Shaping an antibody to fit holo-[acyl-carrier-protein] synthase

The surface this antibody covers is a patch of helices beside a short loop, where arginines mingle with methionines, phenylalanines and other hydrophobic side chains. It belongs to holo-[acyl-carrier-protein] synthase from Planctomycetota. All the structures and binding effects described here come from a predictive model, not from laboratory measurements.

Target sequence, possibly one domain of the protein: MQVIGHGIDLVDVERIEDMLERHGTRFIERCFTVREQMYCESSPGSRSQRYAARFAAKEAVFKALGTGLVEGMAFSQIEVVREPDGRPWIQLQGRVSEVASNLGITQWQVSLSHIATHATASAIAQGAPPA

Starting antibody Fv: VH: EVQLVESGGGLVQPGGSLRLSCAASGFTYNDYSTHWVRQAPGKGLEWVAKIRLDSGNTYYADSVKGRFTISADTSKNTAYLQMNSLRAEDTAVYYCSREFYVYIMALLYYWGQGTLVTVSS VL: DIQMTQSPSSLSASVGDRVTITCRASQDIGDDLAWYQQKPGKAPKLLIYSASTLQSGVPSRFSGSRSGTDFTLTISSLQPEDFATYYCQQEDASGLWTFGQGTKVEIK

Predicted complex (target, then binder):
């Protein structure tokens, strides 16, 4: 089991607030899964920070893939899932899942954190690179 | 391999009807929209309609609203454009395209070859 | 409704020239603008998205920029294969799409 990639991202919460204001439901629906939306919307006081943290996690995943944007990839194909104990993990779908599989990625380690003004995430891709 | 193939174009008289098909292959998800974009001879691109495949929601340009209907059969990976009450100004090459998102931005990366519709007496 | 005003409608240029095409949005659309290239008899091809990001496989002589509601496509040194028509495109908040009217780049 090797580290295949590592990505980190820092997101300004104000940027996320601007995107929510300017684009509304299109931003939410195109970038976040229903389960992520339910979590973020459940806390009005942390709503923007929760979205920002998930946005940062998706950016971190793309950076860890190292391929740049590949056609057919979308943010909604990366889901930050919470375990009952609050531990986050990454579930991939669609084109993103295919790209990760082609790179030999079999598991992810993810960490998220935020303050009122910024959110950050780290993503580590692990697996066995193709011969 | 991703592919889009249009069919159903041809010659039709004013007031007539025609149904275009857009057969898709290599796509594994229905959360993207399929579009029709047309181009009259010697003219620019004109967006016509789209259907969001996961919801069935449809959207139309004003120039075709009430006359054209976009639909999809996801079990066949095919979208359709039913064109009724055709006019001479509907003469164009009709392209289908399928979008993908970058953040909130929808992009038309995948295009078919186009099918010609000629509306004349 | 968002209107896209593209200029010029056509231009003549020589191989090696720097070419600049503009597109103005009637309201603030952020960076949500794409550029397409179309050669005669072919489907359009995506060149640039998010105002300035080159699509994979697009030569580096193409660039895009934004100043407010003004968007610019630049070809730094025109090549024979670049003689084509170029379109800008946006999607409004209602999900309706608009292309600019196009700019035809012809051999001088």
């Amino acid at each position: 089991m090797q580290v295949i990639g590592h990505g980190i991202d820092l997101v300004d919460v104000e940027r996320i607030e601007d995107m929510l204001e300017r684009h509304g439901t299109r931003f939410i629906e195109r970038c976040f899964t229903v389960r992520e939306q339910m979590y973020c919307e459940s806390s009005p006081g942390s709503r923007s920070q929760r979205y920002a943290a998930r946005f940062a996690a998706k950016e971190a995943v793309f950076k860890a893939l190292g391929t740049g944007l590949v056609e057919g990839m979308a943010f909604s194909q990366i889901e930050v899932v919470r375990e009952p104990d609050g531990r986050p993990w990454i579930q991939l779908q669609g084109r993103v899942s295919e790209v990760a599989s082609n790179l030999g990625i079999t598991q992810w380690q993810v960490s998220l954190s935020h303050i009122a003004t910024h959110a950050t995430a780290s993503a580590i891709a692990q697996g066995a690179p193709p011969a | 391999e991703v592919q889009l193939v249009e069919s159903g174009g041809g010659l039709v008289q004013p007031g007539g009807s025609l149904r275009l098909s857009c057969a898709a292959s290599g796509f594994t998800y229905n959360d993207y929209s399929t579009h029709w974009v047309r181009q009259a001879p010697g003219k620019g691109l004109e967006w016509v309609a789209k259907i969001r495949l996961d919801s069935g929601n449809t959207y139309y340009a004003d120039s075709v609203k009430g006359r054209f209907t976009i639909s999809a059969d996801t079990s066949k990976n095919t979208a359709y454009l039913q064109m009724n009450s055709l006019r001479a100004e509907d003469t164009a090459v009709y392209y289908c395209s399928r979008e993908f998102y970058v953040y909130i931005m929808a992009l038309l990366y995948y295009w078919g070859q186009g099918t010609l519709v000629t509306v004349s007496s | 409704d968002i209107q896209m005003t593209q200029s010029p409608s056509s231009l003549s240029a020589s191989v090696g020239d720097r070419v600049t095409i503009t597109c103005r949005a009637s309201q603030d659309i952020g960076d949500d603008l794409a550029w397409y290239q179309q050669k005669p008899g072919k489907a359009p091809k995506l060149l640039i998205y998010s105002a300035s990001t080159l699509q994979s496989g697009v030569p580096s002589r193409f660039s895009g920029s934004r100043s407010g509601t003004d968007f610019t496509l630049t070809i730094s040194s025109l090549q024979p294969e670049d003689f084509a028509t170029y379109y800008c495109q946006q999607e409004d908040a209602s999900g309706l799409w608009t292309f600019g009217q196009g700019t035809k780049v012809e051999i001088k």

Numbering runs sequentially along each chain, and the heavy-chain and light-chain binding loops are called CDR-H1 to H3 and CDR-L1 to L3. Each variant is built on the running best. At first that is the starting design, which cannot be placed reliably on the target, so what its residues touch is unknown.

1. Problem: If heavy-chain Thr28Val and Tyr29Trp in CDR-H1 were combined with Val102Ser and Tyr109Phe in CDR-H3, would binding suffer? Solution: Yes, predicted binding suffers. CDR-H1 becomes more hydrophobic and position 102 more polar, but no dependable complex emerges to explain the loss.

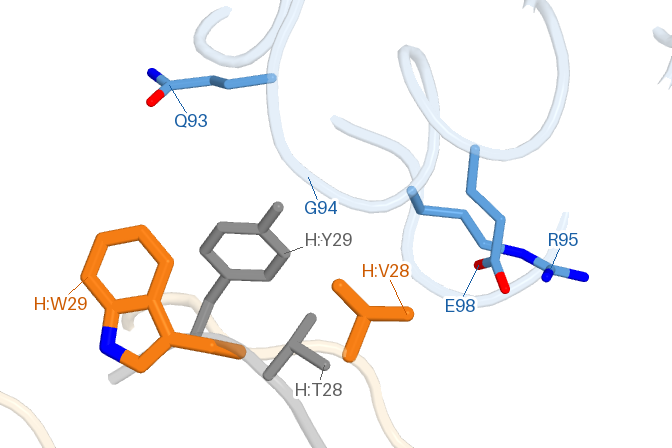
Heavy-chain Tyr29Trp and Thr28Val, with old side chains gray and new ones orange, beside target Gln93, Gly94, Arg95 and Glu98 in blue. These views use one predicted model apiece and draw its polar contacts as dashes; the text follows the consensus of the predictions, so the two can differ.

2. Problem: Where does a variant with heavy-chain Asp31Leu in CDR-H1 and Tyr101Asp in CDR-H3 stand relative to the running best? Solution: Behind it, in the prediction. In effect, a negative charge moves between loops at the cost of an aromatic ring. The antibody's placement stays uncertain.

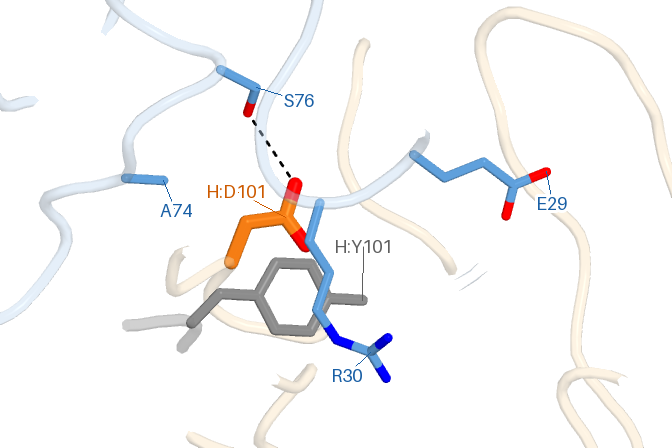
Heavy-chain Tyr101Asp with target Glu29, Arg30, Ala74 and Ser76.

3. Problem: Do heavy-chain Tyr101Arg and Tyr110Ser, both in CDR-H3, raise binding? Solution: They don't; they lower predicted binding. Both charge signs at position 101 have now appeared in weaker variants, so losing the ring may matter, though neither edit comes alone.

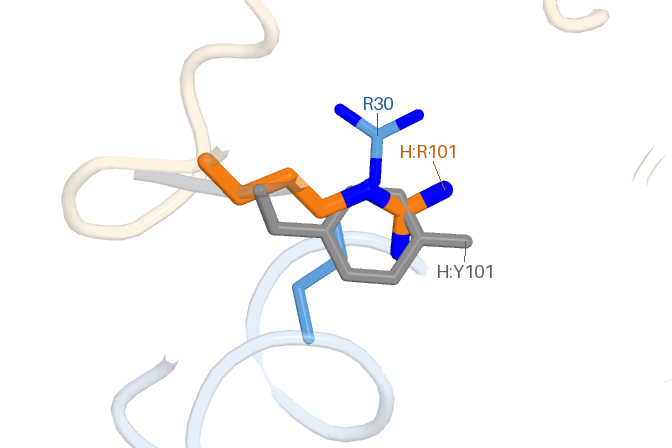
Heavy-chain Tyr101Arg with target Arg30.

4. Problem: What would you expect from heavy-chain Val102Leu, Tyr103Asp and Tyr109Asp in CDR-H3, plus light-chain Glu91Asp in CDR-L3? Solution: Expect weaker binding. Carboxylates are harder to bury than tyrosine rings, which is a possible cause, but there are no trustworthy contacts to check it against.

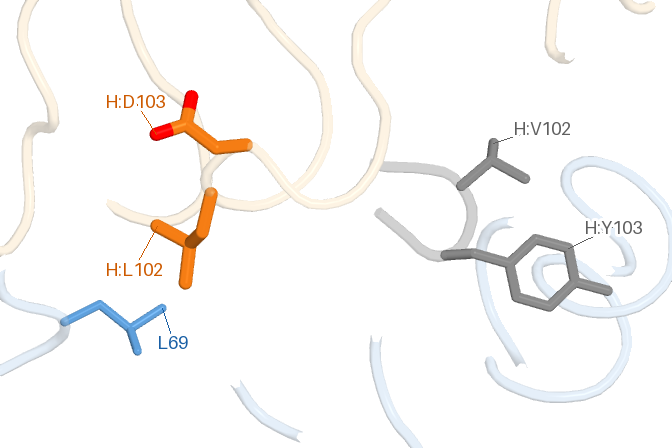
Heavy-chain Tyr103Asp and Val102Leu with target Leu69, the old binder overlaid on the new pose.

5. Problem: Would binding suffer with heavy-chain Tyr32Leu in CDR-H1 and light-chain Glu91His? Solution: Yes, the model says it would. A tyrosine and a negative charge go together, and the structure is too uncertain to blame either loss.

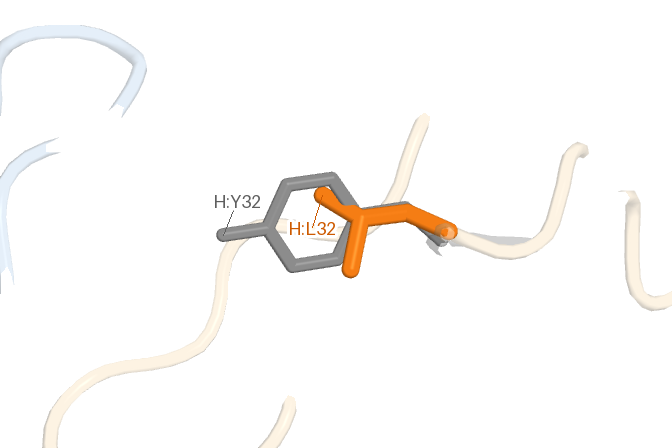
Heavy-chain Tyr32Leu, the old binder overlaid on the new pose, with no target residue near enough to draw.

6. Problem: Where do heavy-chain Phe100Thr, Tyr101Leu, Ala106Asn and Tyr110Arg leave the antibody relative to the running best? Solution: Behind it in predicted binding. CDR-H3 gives up much of its aromatic surface, perhaps leaving less to bury, and still has no settled position on the target.

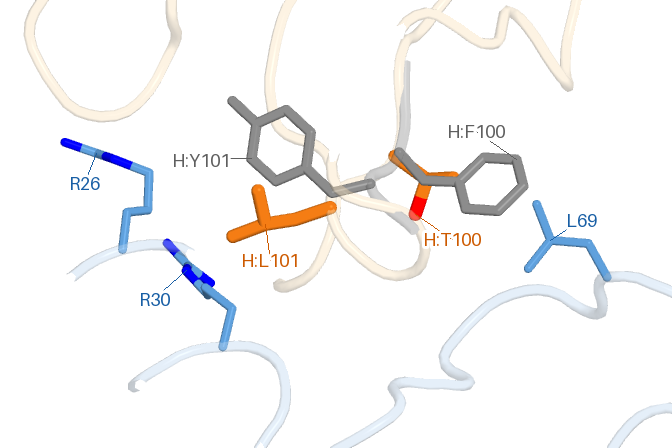
Heavy-chain Phe100Thr and Tyr101Leu with target Arg26, Arg30 and Leu69, the old binder overlaid on the new pose.

7. Problem: Does binding rise with heavy-chain Asp31Tyr, Ala106Gln and Tyr109Asn, together with light-chain Asp32His in CDR-L1? Solution: It doesn't; computed binding falls. The variant sheds two acids and adds two amides, but yields no reliable interface from which to read a cause.

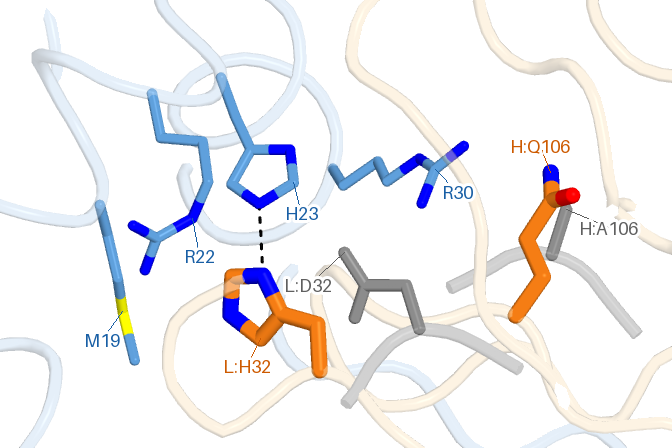
Light-chain Asp32His and heavy-chain Ala106Gln with target Met19, Arg22, His23 and Arg30.

8. Problem: What would you expect from heavy-chain Asp31His and Phe100Gln? Solution: Expect roughly unchanged binding. This variant can be placed on the target: heavy-chain His31 grazes target Ser76, while heavy-chain Gln100 rests against target Gly72 and hydrogen-bonds to its backbone. Visible contacts do not guarantee a gain, and the edits are not kept.

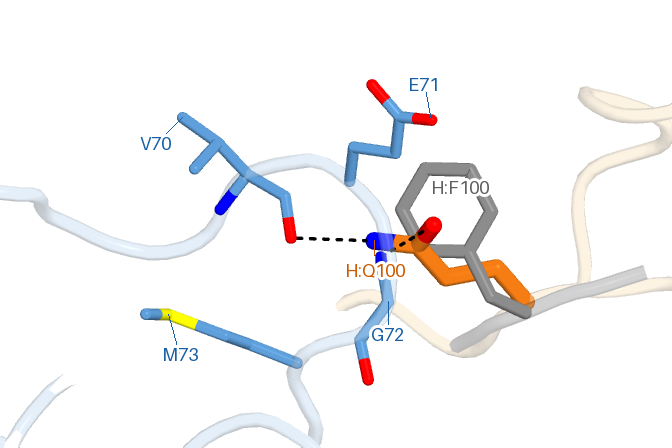
Heavy-chain Phe100Gln with target Val70, Glu71, Gly72 and Met73.

9. Problem: If heavy-chain Tyr32Gly, Tyr101Glu and Val102Ile were made alongside light-chain Ala93Ser in CDR-L3, would binding suffer? Solution: Yes, it is predicted to. No clear placement emerges. Trading two tyrosines for a flexible glycine and an acid may cost packing surface.

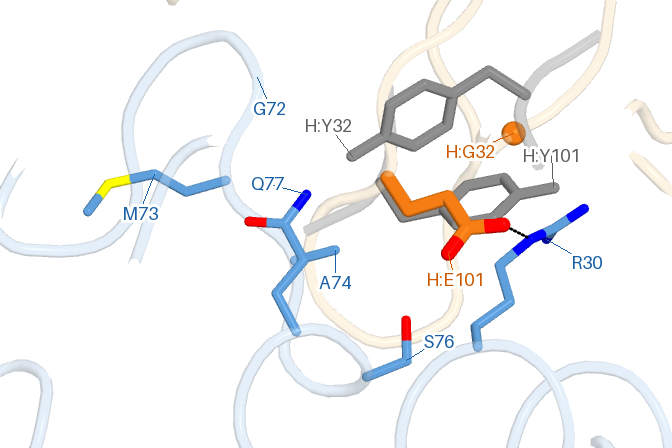
Heavy-chain Tyr101Glu and Tyr32Gly with target Arg30, Gly72, Met73, Ala74, Ser76 and Gln77.

10. Problem: Where does a variant stand with heavy-chain Tyr29Ile in CDR-H1, Lys50Glu in CDR-H2, and Phe100Gly and Tyr110Ala in CDR-H3? Solution: About level with the running best, as modelled. Heavy-chain Glu50 forms a salt bridge with target Arg26, while the other new residues make no lasting contact. The bridge may offset losses elsewhere. The starting design remains the running best.

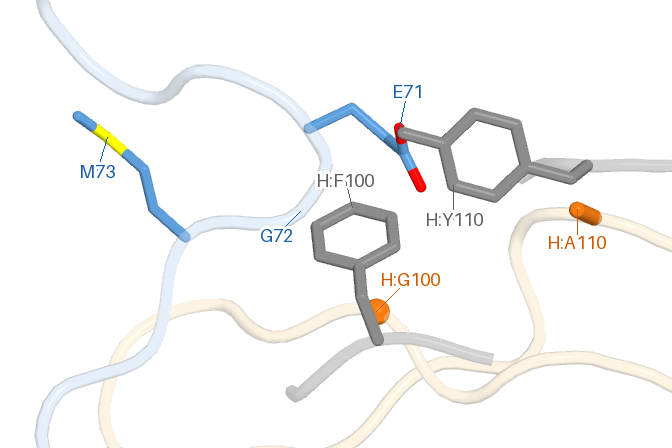
Heavy-chain Phe100Gly and Tyr110Ala with target Glu71, Gly72 and Met73.

11. Problem: Do heavy-chain Asp31Thr and Val102Ile raise binding when joined by light-chain Asp32Leu and the light-chain framework edit Tyr49Trp? Solution: They do in the prediction, and all four carry forward. Heavy-chain Ile102 sits against target Leu69, which light-chain Trp49 just brushes. Light-chain Leu32 leans on target His23, and heavy-chain Thr31 has no consistent partner. Hydrophobic contact with both the target's loop and a helix plausibly steadies the antibody. No single edit earns the credit, and Val102Ile also appears in the weaker variant 9.

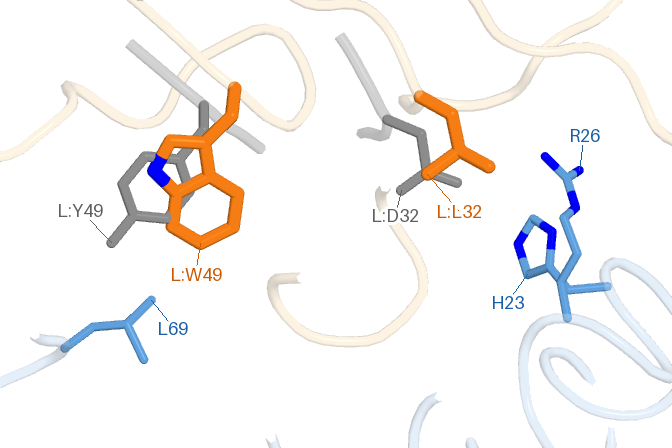
Light-chain Asp32Leu and Tyr49Trp with target His23, Arg26 and Leu69.

12. Problem: Light-chain Gly30 in CDR-L1 makes no regular contact, and light-chain Ala93 only skims target Arg26. What would you expect from Gly30Asp and Ala93Arg? Solution: Expect stronger binding; both edits join the running best. Light-chain Asp30 forms a salt bridge with target Arg22, and both presses against and hydrogen-bonds to target His23. Light-chain Arg93 lies along target Arg22 and hydrogen-bonds to its backbone, although it brings positive charge close to target Arg26. Elsewhere, heavy-chain Thr28 loses its packing with target Glu98, as does light-chain Leu32 with target His23. The new polar grip on the helix probably outweighs these costs, though the two edits' shares cannot be separated.

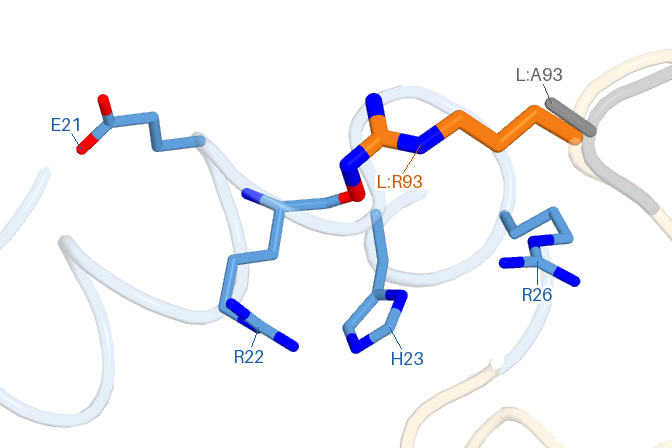
Light-chain Ala93Arg with target Glu21, Arg22, His23 and Arg26.

13. Problem: Heavy-chain Tyr101 rests on target Arg30, which heavy-chain Ala106 scarcely reaches. If Tyr101Trp and Ala106Glu were made, would binding suffer? Solution: Yes, predicted binding suffers, and neither edit is kept. Heavy-chain Trp101 still lies against target Arg30, and heavy-chain Glu106 even adds a salt bridge to it. However, heavy-chain Tyr103 leaves target Leu69 to pack with target Met19 and hydrogen-bond to target Arg15. Light-chain Asp30 loses its hydrogen bond to target His23, while light-chain Arg93 no longer crowds the charge of target Arg26. These mixed changes do not clearly explain the decline.

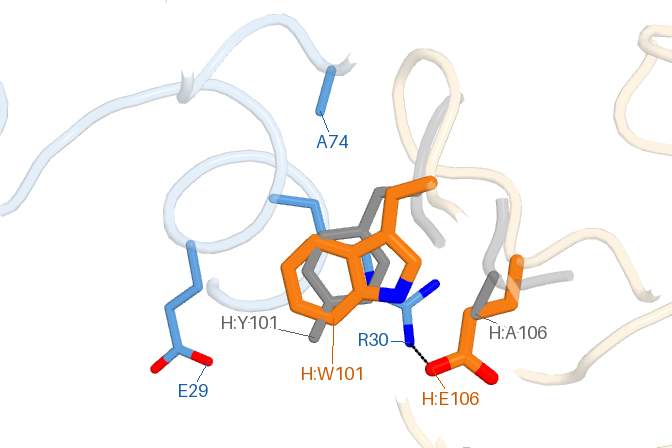
Heavy-chain Tyr101Trp and Ala106Glu with target Glu29, Arg30 and Ala74.

14. Problem: Heavy-chain Arg52 in CDR-H2 forms a salt bridge with target Glu29, and heavy-chain Ile102 sits against target Leu69. Where does the variant with Arg52Ala and Ile102Pro stand? Solution: Far ahead in predicted binding, and it becomes the running best. Heavy-chain Ala52 has no persistent contact. Heavy-chain Pro102 keeps the packing with target Leu69 and adds a backbone-to-backbone hydrogen bond with target Phe75. Nearby, heavy-chain Phe100 gains contact with target Met73 and Ala74, and heavy-chain Tyr103 trades target Leu69 for Met19. Proline restricts the backbone and may hold CDR-H3 in a shape that fits the site. Removing the long arginine could also help on this arginine-rich surface.

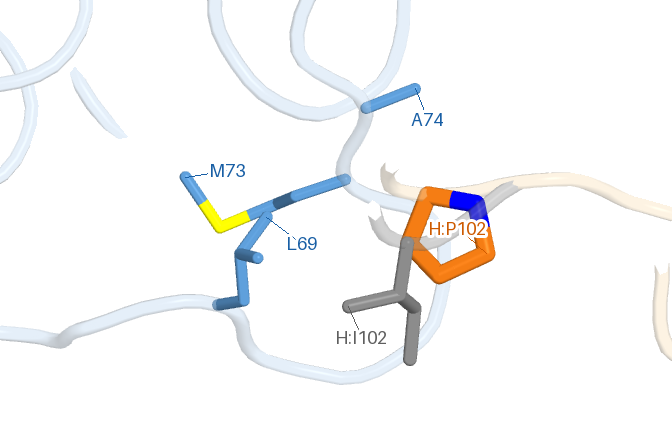
Heavy-chain Ile102Pro with target Leu69, Met73 and Ala74.

15. Problem: Heavy-chain Tyr103 nestles among target Met19, Cys31, Phe55 and Phe75. Heavy-chain Ile104 lies against target His23 and Phe27, with a backbone hydrogen bond to target Arg30, and heavy-chain Tyr109 grazes target Glu71. Light-chain Glu91 has a backbone hydrogen bond with target Arg26 and a salt bridge with target Arg30. Do heavy-chain Tyr103Ser, Ile104Met and Tyr109Leu, plus light-chain Glu91His, raise binding? Solution: They don't; predicted binding drops sharply, and the edits are discarded. The antibody can no longer be placed reliably. Serine is probably too small and polar for the hydrophobic pocket, and histidine cannot supply glutamate's negative charge, but any of the four edits may contribute.

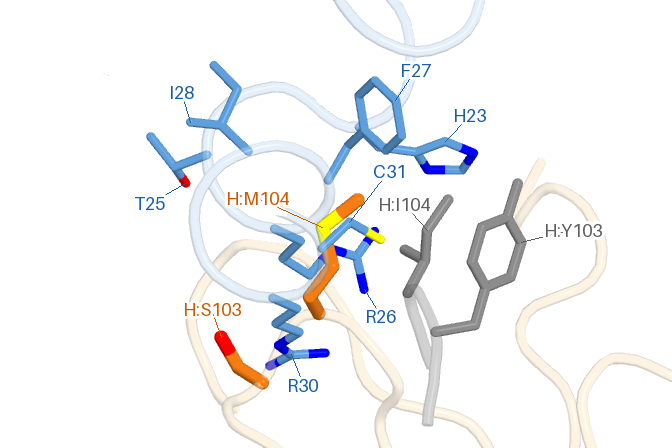
Heavy-chain Ile104Met and Tyr103Ser with target His23, Arg26, Phe27, Arg30 and Cys31, the variant overlaid on the earlier design's pose.

16. Problem: Heavy-chain Ala52 has no stable partner, while heavy-chain Tyr103 occupies the pocket of target Met19, Cys31, Phe55 and Phe75. What would you expect from Ala52Arg and Tyr103Gly? Solution: Expect weaker binding, so the running best stays. Heavy-chain Arg52 regains its salt bridge with target Glu29, and heavy-chain Tyr29 picks up contact with target Gly72. Heavy-chain Gly103, however, only skims target Arg30, Cys31 and Phe75. Emptying the pocket is the likely cost, although the returning arginine may share the blame.

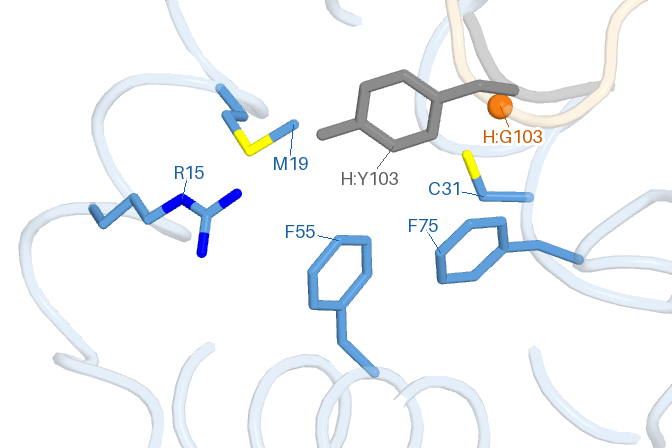
Heavy-chain Tyr103Gly with target Arg15, Met19, Cys31, Phe55 and Phe75.

The best design overall is variant 14, which has a confidently modelled interface and is predicted to bind far better than the start. It carries heavy-chain Asp31Thr, Arg52Ala and Val102Pro (by way of isoleucine), with light-chain Gly30Asp, Asp32Leu, Tyr49Trp and Ala93Arg.

Final antibody Fv: VH: EVQLVESGGGLVQPGGSLRLSCAASGFTYNTYSTHWVRQAPGKGLEWVAKIALDSGNTYYADSVKGRFTISADTSKNTAYLQMNSLRAEDTAVYYCSREFYPYIMALLYYWGQGTLVTVSS VL: DIQMTQSPSSLSASVGDRVTITCRASQDIDDLLAWYQQKPGKAPKLLIWSASTLQSGVPSRFSGSRSGTDFTLTISSLQPEDFATYYCQQEDRSGLWTFGQGTKVEIK

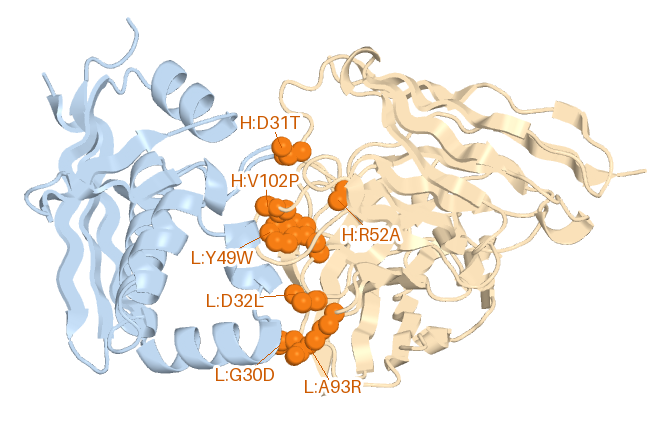
The whole final complex, with the target pale blue, the binder pale orange and side chains that differ from the start as orange spheres.

What does this target want from a binder? The predictions favor a hydrophobic stretch of heavy-chain CDR-H3 at the center. Tyr103 supplies a large ring for the pocket of target Met19, Cys31, Phe55 and Phe75, and heavy-chain Ile104 covers target His23 and Phe27. A rigid heavy-chain Pro102 meets target Leu69 and the backbone of target Phe75. Aromatic heavy-chain Phe100 and Tyr101 rest on the target's Gly72 to Ala74 stretch and Arg30, respectively.

Around that core, the predictions favor acids at light-chain positions 30 and 91, facing target Arg22 and Arg30, and hydrophobic side chains at light-chain positions 32 and 49, against target His23 and Leu69. Light-chain Arg93 adds a hydrogen bond to the helix backbone.

They argue against putting a small or acidic residue at heavy-chain position 103, and against replacing heavy-chain Tyr101 or light-chain Glu91, although those edits always come with others. They also discourage judging a design by its salt bridges: variants that add one can end up level or behind, and the largest predicted gain gives one up while CDR-H3 makes fuller contact with the target.